Client: My target is the toxin HicA from Actinomycetes, or possibly one domain of it: MGNEYQKSLKVLFKKLESEQGARIETRRKGWMIYPPDTSRSAVMIHKTPSDRRAWANMLSELRRSGFTV

The starting antibody Fv is: VH: EVQLLESGGGLVQPGGSLRLSCAASGFTFSSFDMSWVRQAPGKGLEWVSSISEDGGDTYYADSVKGRFTISRDNSKNTLYLQMNSLRAEDTAVYYCARDDFGSRSRTFYEVVWGQGTTVTVSS VL: QAVLTQPASLSASPGASASLTCTLRSGIKVSLYSIYWYQQKPGSPPQYLLRYFSDSSKQQGSGVPSRFSGSKDASANAGILLISGLQSEDEADYYCMIEYASSLVFGGGTKLTVL

Modelled complex:
């Protein structure tokens, strides 16, 4: 479970950074994803998912910040 | 106005216990991670512990693990630090601090520090 | 090896500029971290000055004059606090901080003297 989550994050982060201009900051509990459009909110992504809905909630937050995910 | 006010410090003997409180006002307390940072007399700043906005994740400096417990009561807008098995090297001013990211607003704010409360561990 | 290294002291004249450095340990890339800066005067709690991640992601503390600014020197692997137009009230201890390895990590602090 943790290994599959980490693999999915790696793929997602590559897409966000390489294809969509995100900058990714390292934080103690995870990562802060900065969209290229500075009028949009940064998204905090945690190292450990809180529940089964954590992935879907994360994607919704990323979409609100203008990412295609 | 955003305010953080620590209390519960005092003089205690080695091996003793204290519980620190940090009363928060002027912001949505439950939206922010919180931390304890200490400063020994004449020394620099040292992080002690942090807790996530919902209390689900806690983090400790190696020097305090197993002895200190961070907690929060979001209904009372209060952060706590339970300090057990106190040692002379725990003598410091203890500050509470609010993280810069509001999780509900998804907006950055300034970091806010409290006034500090003094813990003296001495025989 | 310390995670963050700051020079212990720095002196500069009123009206001049001071450049305070916060160097990250080899193997920790400054480009990946927000650098937080705090000012502390004797007998007082620390005061938040600013956070700098990039020119598009930074935060000035409330009431902190624009003559305080943050930047990074990637070749030196360092965060920089620049204080221009130095005033006597800028004499203080300055700490940097990053969120690293499940922790908040502070530098040792720089005592700035304004001569």
């Amino acid at each position: 479970m943790g290994n599959e989550y980490q693999k999915s994050l790696k793929v997602l982060f590559k897409k966000l950074e390489s294809e969509q201009g995100a900058r990714i900051e390292t934080r103690r509990k995870g990562w802060m994803i900065y969209p290229p459009d500075t009028s949009r909110s940064a998204v905090m992504i945690h190292k450990t998912p809180s529940d089964r809905r954590a992935w879907a909630n994360m994607l919704s937050e990323l979409r609100r910040s203008g990412f295609t995910v | 106005e955003v305010q953080l006010l620590e209390s519960g410090g005092g003089l205690v003997q080695p091996g003793g216990s204290l519980r620190l409180s940090c009363a928060a006002s002027g912001f949505t307390f439950s939206s922010f991670d919180m931390s304890w940072v200490r400063q020994a007399p004449g020394k620099g700043l040292e992080w002690v512990s942090s807790i996530s906005e919902d209390g689900g994740d806690t983090y400790y400096a190696d020097s305090v693990k197993g002895r200190f417990t961070i907690s929060r009561d979001n209904s009372k807008n209060t952060l706590y630090l339970q300090m057990n098995s106190l040692r002379a090297e725990d003598t410091a001013v203890y500050y509470c601090a609010r993280d810069d990211f509001g999780s509900r607003s998804r907006t950055f704010y300034e970091v806010v520090w409290g006034q500090g409360t003094t813990v003296t561990v001495s025989s | 090896q310390a995670v963050l290294t700051q020079p212990a002291s720095l002196s500069a004249s009123p009206g001049a500029s001071a450049s305070l450095t916060c160097t990250l340990r080899s193997g920790i890339k400054v480009s990946l971290y927000s650098i937080y800066w705090y000012q502390q005067k004797p007998g007082s709690p620390p005061q938040y000055l600013l956070r700098y991640f990039s020119d598009s992601s930074k935060q000035q503390g409330s009431g902190v004059p624009s003559r305080f600014s943050g930047s990074k020197d990637a070749s030196a692997n360092a965060g920089i606090l620049l204080i221009s137009g130095l005033q006597s009230e800028d004499e203080a201890d300055y700490y940097c901080m990053i969120e690293y390895a499940s922790s908040l990590v502070f530098g040792g602090g720089t005592k700035l003297t304004v001569l």

What is the site like?

Consultant: It centres on a strand and loop from Arg23 to Lys29, mostly basic apart from Glu25, with Met32 and Tyr34 offering packing surface alongside. Numbering is sequential along each chain; antibody residues carry VH or VL, and unmarked residues are the target's. The structures and binding effects here are a prediction model's presumably sensible guesses, not measurements.

Client: VL Ser56, in CDR-L2, only grazes Thr38. What does VL Ser56Asp do?

Consultant: Predicted binding is about the same, so the starting design remains the incumbent. The aspartate forms a salt bridge with Arg23 and rests against Thr38, while VH gains contacts with Arg28 and His46. The contacts don't explain why no benefit follows.

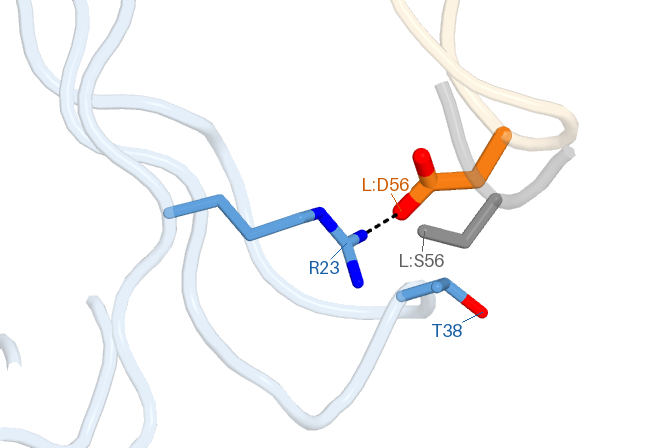
VL Ser56Asp beside Arg23 and Thr38, with the old side chain gray, the new one orange and target residues blue. Throughout, dashed lines are the polar contacts of just the one model drawn; the text counts only contacts that most of the models share.

Client: And VL Glu99Gln? This CDR-L3 glutamate lies against Arg27 and Arg28, salt-bridges both and hydrogen-bonds to the Arg28 backbone.

Consultant: The mutant is predicted to bind more weakly and is dropped. Its placement is uncertain, but glutamine keeps roughly the same shape without the charge, so lost attraction to the arginines is the likely cause.

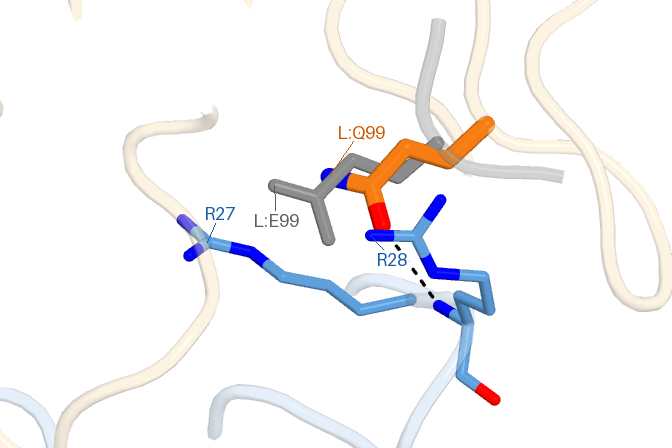
VL Glu99Gln with Arg27 and Arg28.

Client: VL Ser34 hydrogen-bonds to Glu25, and VL Ser57 sits against the target's Tyr34. How does VL Ser34Tyr/Ser57Lys fare?

Consultant: It is predicted to bind far worse than the incumbent, with no dependable arrangement on the target. Tyrosine may crowd the strand, and lysine adds positive charge near a basic surface, but their effects can't be separated.

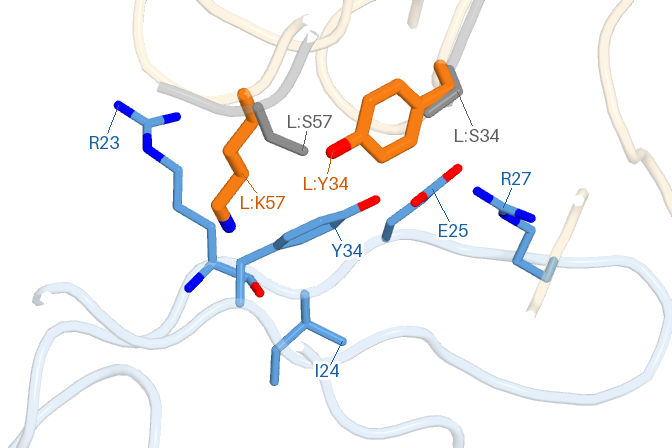
VL Ser34Tyr/Ser57Lys laid onto the incumbent's pose, near Arg23, Glu25, Arg27 and the target's Tyr34.

Client: What about VH Arg106Met with VL Ser34Val/Ser102Thr? VH Arg106 touches Ser41 and pairs with Glu61, though close to Arg64. VL Ser34 bonds to Glu25, and VL Ser102 brushes Arg28 and Lys47.

Consultant: The incumbent stays, as this mutant is predicted to bind much more weakly. Its contacts are unclear. Methionine cannot make the salt bridge and valine has no hydroxyl to offer Glu25, so either could contribute.

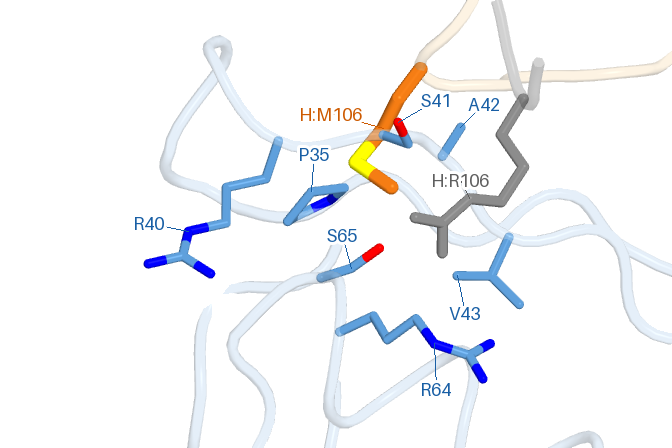
VH Arg106Met overlaid on the incumbent's pose, with nearby residues including Ser41, Ala42 and Arg64.

Client: Suppose we combine VH Asp100Ser/Arg106Ile with VL Arg51Met. VH Asp100 pairs with Arg27 and VH Arg106 with Glu61, while the framework residue VL Arg51 sits near the like-charged Arg27.

Consultant: That combination is predicted to bind far worse and is set aside. No reliable pose emerges. Losing the salt bridges plausibly outweighs any relief from repulsion, though no single swap can be blamed.

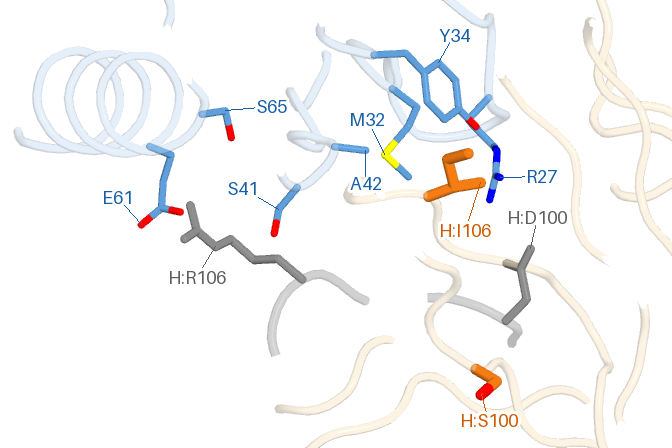
VH Asp100Ser/Arg106Ile placed on the incumbent's pose, with Arg27, Ser41 and Glu61 among its neighbours.

Client: VH Asp33 salt-bridges Arg28 and Lys29, and VL Phe53 lies across Arg23, Glu25 and Tyr34. What happens with VH Asp33Arg plus VL Phe53Asn?

Consultant: The pair is predicted to bind far more weakly, so neither is kept. The geometry is unresolved, but a positive charge facing the basic loop and the loss of an aromatic packing surface could both be costly.

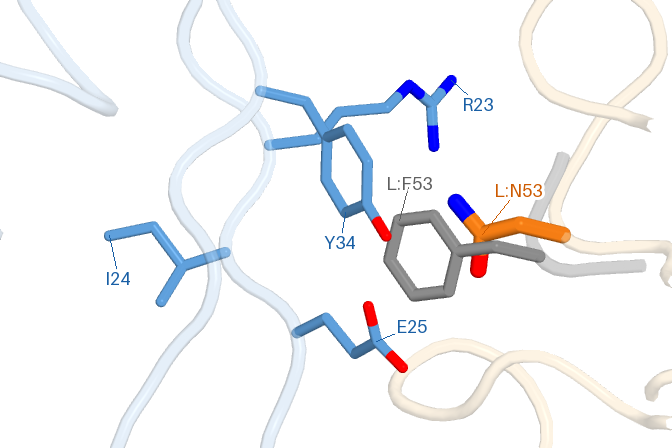
VL Phe53Asn laid onto the incumbent's pose beside Arg23, Ile24, Glu25 and Tyr34.

Client: How about VL Leu32Arg/Ser56Thr? VL Leu32 makes a backbone-to-backbone hydrogen bond with Thr26, and VL Ser56 hardly reaches Thr38.

Consultant: This mutant is predicted to bind more tightly and becomes the incumbent. The arginine keeps the backbone bond, leans on Ile24 and salt-bridges Glu17, while the threonine settles against Thr38. The pose also shifts: VH Ser50 bonds to Arg28 and VL Phe53 reaches Ile24, but VH Asp100 loses Arg27, and VH Phe101 and VH Phe108 leave Met32. The gain could come from either swap or the repositioning.

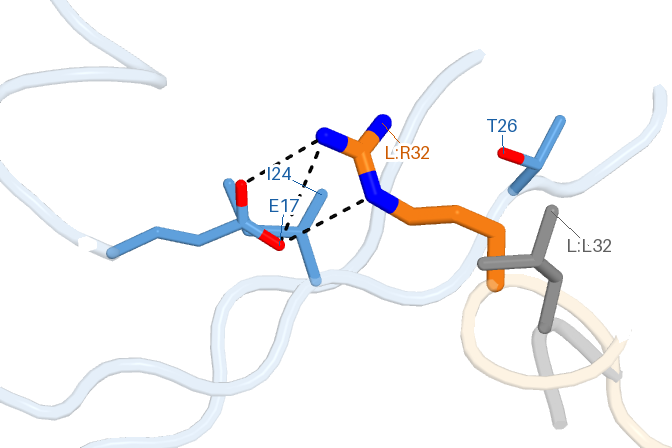
VL Leu32Arg with Glu17, Ile24 and Thr26.

Client: VL Ser34 still hydrogen-bonds to Glu25. What does VL Ser34Arg give?

Consultant: It is predicted to bind worse, so serine stays. Arginine salt-bridges Glu25 but also approaches Arg27. VH gains contacts with Lys29 and Met32, yet VL Phe53 loses Ile24 and the target's Tyr34, and VL Ser57 loses its hydrogen bond to that tyrosine. Bulk and repulsion probably cost more than the bridge returns.

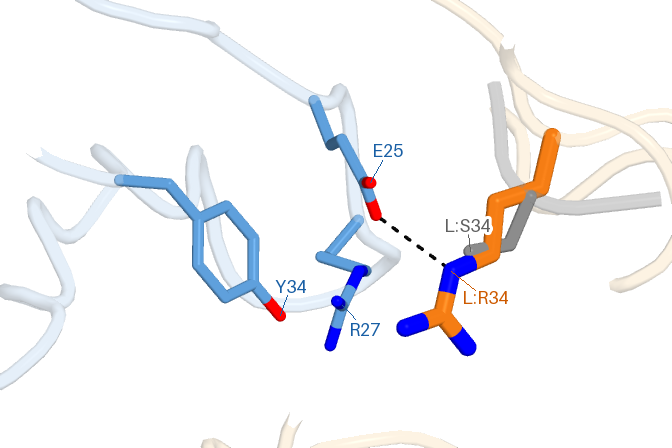
VL Ser34Arg with the target's Glu25, Arg27 and Tyr34.

Client: And VL Phe53Asp? In the incumbent, that ring covers Arg23, Ile24, Glu25 and Tyr34.

Consultant: With aspartate, the Fv is predicted to bind much more weakly, and the swap is rejected. There is no trustworthy pose, but this position seems to need broad packing, which also fits the earlier mutant with asparagine here. Glu25 may repel the acid too.

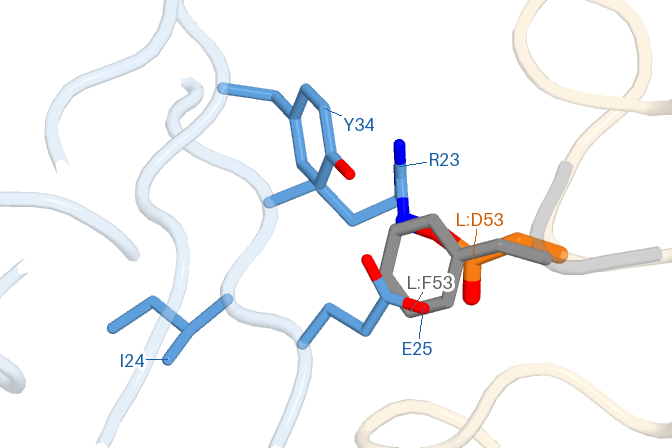
VL Phe53Asp among Arg23, Ile24, Glu25 and Tyr34.

Client: Consider VL Arg32Lys/Tyr33Phe/Ser57Val. VL Arg32 contacts Glu17, Ile24 and the Thr26 backbone, VL Tyr33 rests on Thr26, and VL Ser57 touches and hydrogen-bonds to Tyr34.

Consultant: The mutant is predicted to bind better, and all three swaps carry forward. Lysine retains only the backbone bond, phenylalanine still rests on Thr26, and valine lies against Tyr34. VL Arg51 now hydrogen-bonds to Tyr34, although it nears Arg27. More hydrophobic packing may help, but no swap is isolated. The Glu17 bridge appears dispensable.

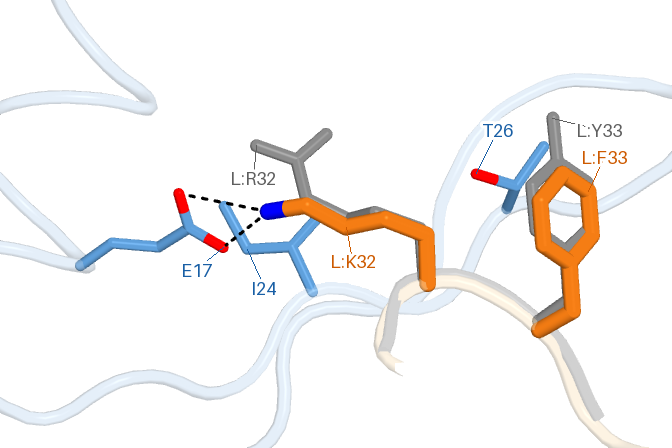
VL Arg32Lys/Tyr33Phe with Glu17, Ile24 and Thr26.

Client: Besides bonding to Tyr34 and sitting near Arg27, VL Arg51 salt-bridges Glu25. What about VL Arg51Glu?

Consultant: The reversal is predicted to bind far worse, so arginine remains. The mutant can't be placed with confidence. Glutamate might suit Arg27, but it presumably turns attraction to Glu25 into repulsion and gives up the Tyr34 bond.

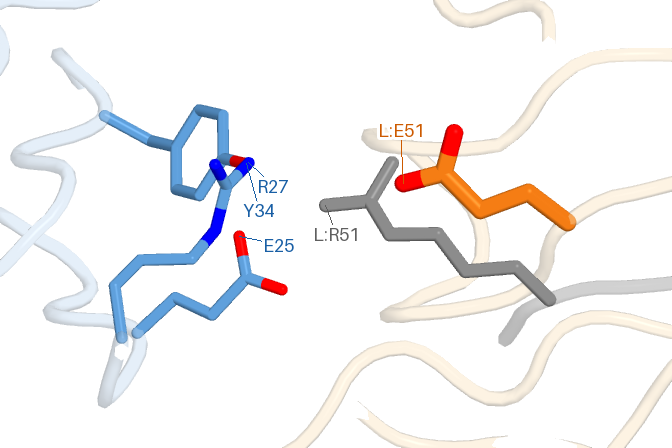
VL Arg51Glu with Glu25, Arg27 and Tyr34.

Client: VH Gly102Ser/Ser103Gly exchanges two CDR-H3 residues that lack lasting target contacts. Does it matter?

Consultant: Predicted binding is essentially unchanged, and the incumbent stands. The new serine skims Arg27 and Lys29, and the glycine skims Arg27, probably too lightly to count.

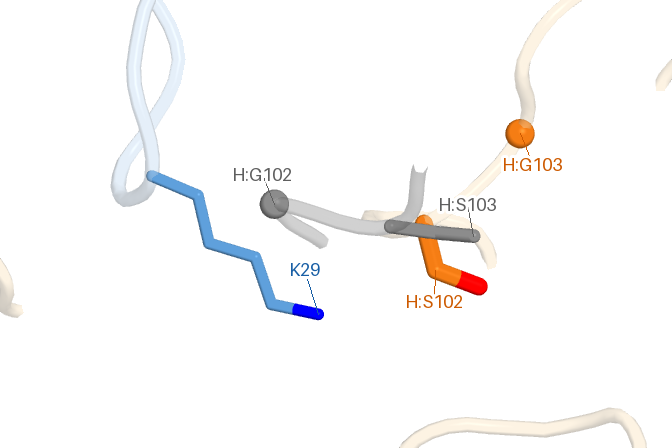
VH Gly102Ser/Ser103Gly near Lys29, with the incumbent laid onto the mutant's pose.

Client: VH Ser50, in CDR-H2, now has only a glancing contact with Arg28. How does VH Ser50Arg do?

Consultant: It is predicted to bind far more weakly and is discarded. No clear pose is available, but a long, positive side chain would likely crowd and repel Arg28.

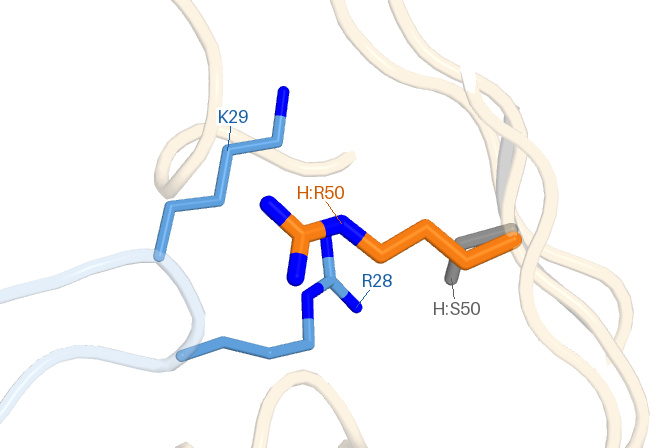
VH Ser50Arg overlaid on the incumbent's pose beside Arg28 and Lys29.

Client: VL Leu104, in CDR-L3, also just brushes Arg28. And VL Leu104Asp?

Consultant: This one is predicted to bind more tightly and takes over as incumbent. Aspartate salt-bridges Arg28, while VH Asp33 gains packing against Lys29 and VL Ser102 hydrogen-bonds to Lys47. The likely benefit is a complementary charge where a hydrophobic side chain was doing little.

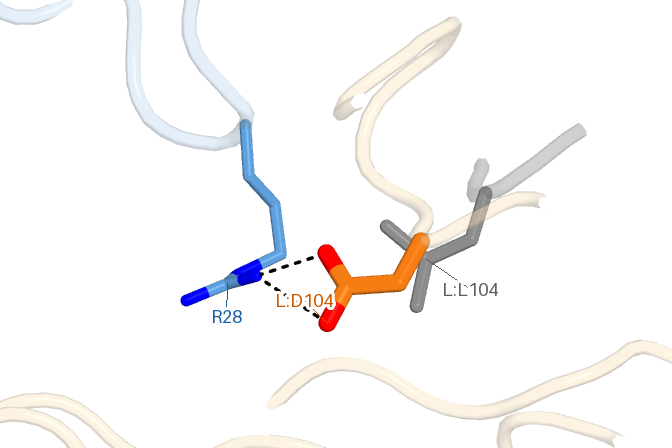
VL Leu104Asp with Arg28.

Client: What of VH Ser50Val with VL Ser103Lys? VH Ser50 now rests against Arg28, which VL Ser103 scarcely reaches.

Consultant: The mutant is predicted to bind worse, leaving the incumbent in place. Valine still meets Arg28, but lysine finds no stable partner. Contacts appear at Thr26 and Thr38, while VH Asp99 loses its bridge to Arg27, VH Asp33 its packing against Lys29, and VH Phe101 its contact with Met32. Extra bulk or positive charge may unsettle the fit around the basic loop.

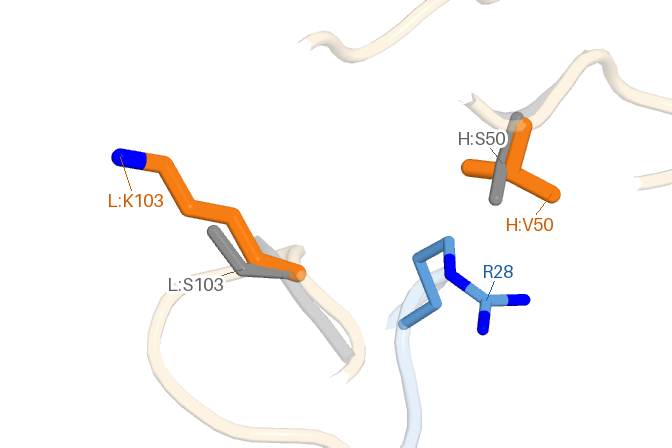
VH Ser50Val and VL Ser103Lys near Arg28, with the incumbent laid onto the mutant's pose.

Client: Which design is best overall?

Consultant: The one carrying VL Leu32Lys/Tyr33Phe/Ser56Thr/Ser57Val/Leu104Asp, with VH unchanged. It is predicted to bind far better than the start, and its interface is confidently modelled: VH: EVQLLESGGGLVQPGGSLRLSCAASGFTFSSFDMSWVRQAPGKGLEWVSSISEDGGDTYYADSVKGRFTISRDNSKNTLYLQMNSLRAEDTAVYYCARDDFGSRSRTFYEVVWGQGTTVTVSS VL: QAVLTQPASLSASPGASASLTCTLRSGIKVSKFSIYWYQQKPGSPPQYLLRYFSDTVKQQGSGVPSRFSGSKDASANAGILLISGLQSEDEADYYCMIEYASSDVFGGGTKLTVL

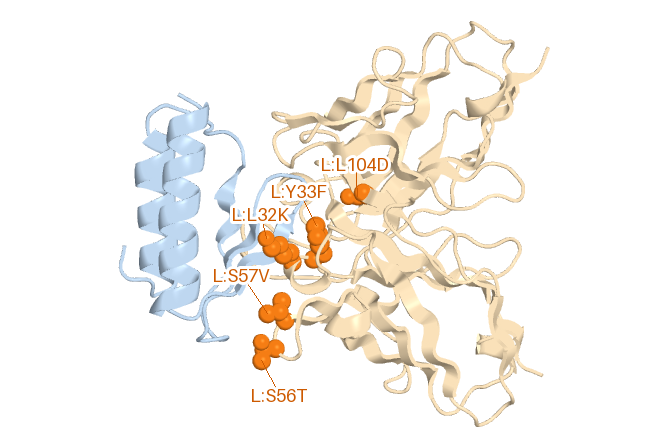
The whole final complex, with the target pale blue, the Fv pale orange and side chains that differ from the start as orange spheres.

Client: So what does this target want from a binder?

Consultant: The predictions favor acids around Arg27, Arg28 and Lys29. Single swaps support VL Glu99 and VL Asp104, and the modelled bridges also involve VH Asp33, VH Glu53, VH Asp99 and VH Asp100. Charge has to match locally, though: Glu25 is served by VL Arg51 and the small hydroxyl side chain of VL Ser34, and an acid at VL position 56 adds no clear benefit.

They also favor the aromatic VL Phe53 over Arg23, Glu25 and Tyr34. VL Phe33, VL Val57, VH Phe101 and VH Phe108 supply further hydrophobic packing, and VL position 32 bonds to Thr26 through its backbone. They argue against adding positive charge by the basic loop, enlarging VL Ser34 or VH Ser50, and putting acids at VL positions 51 or 53.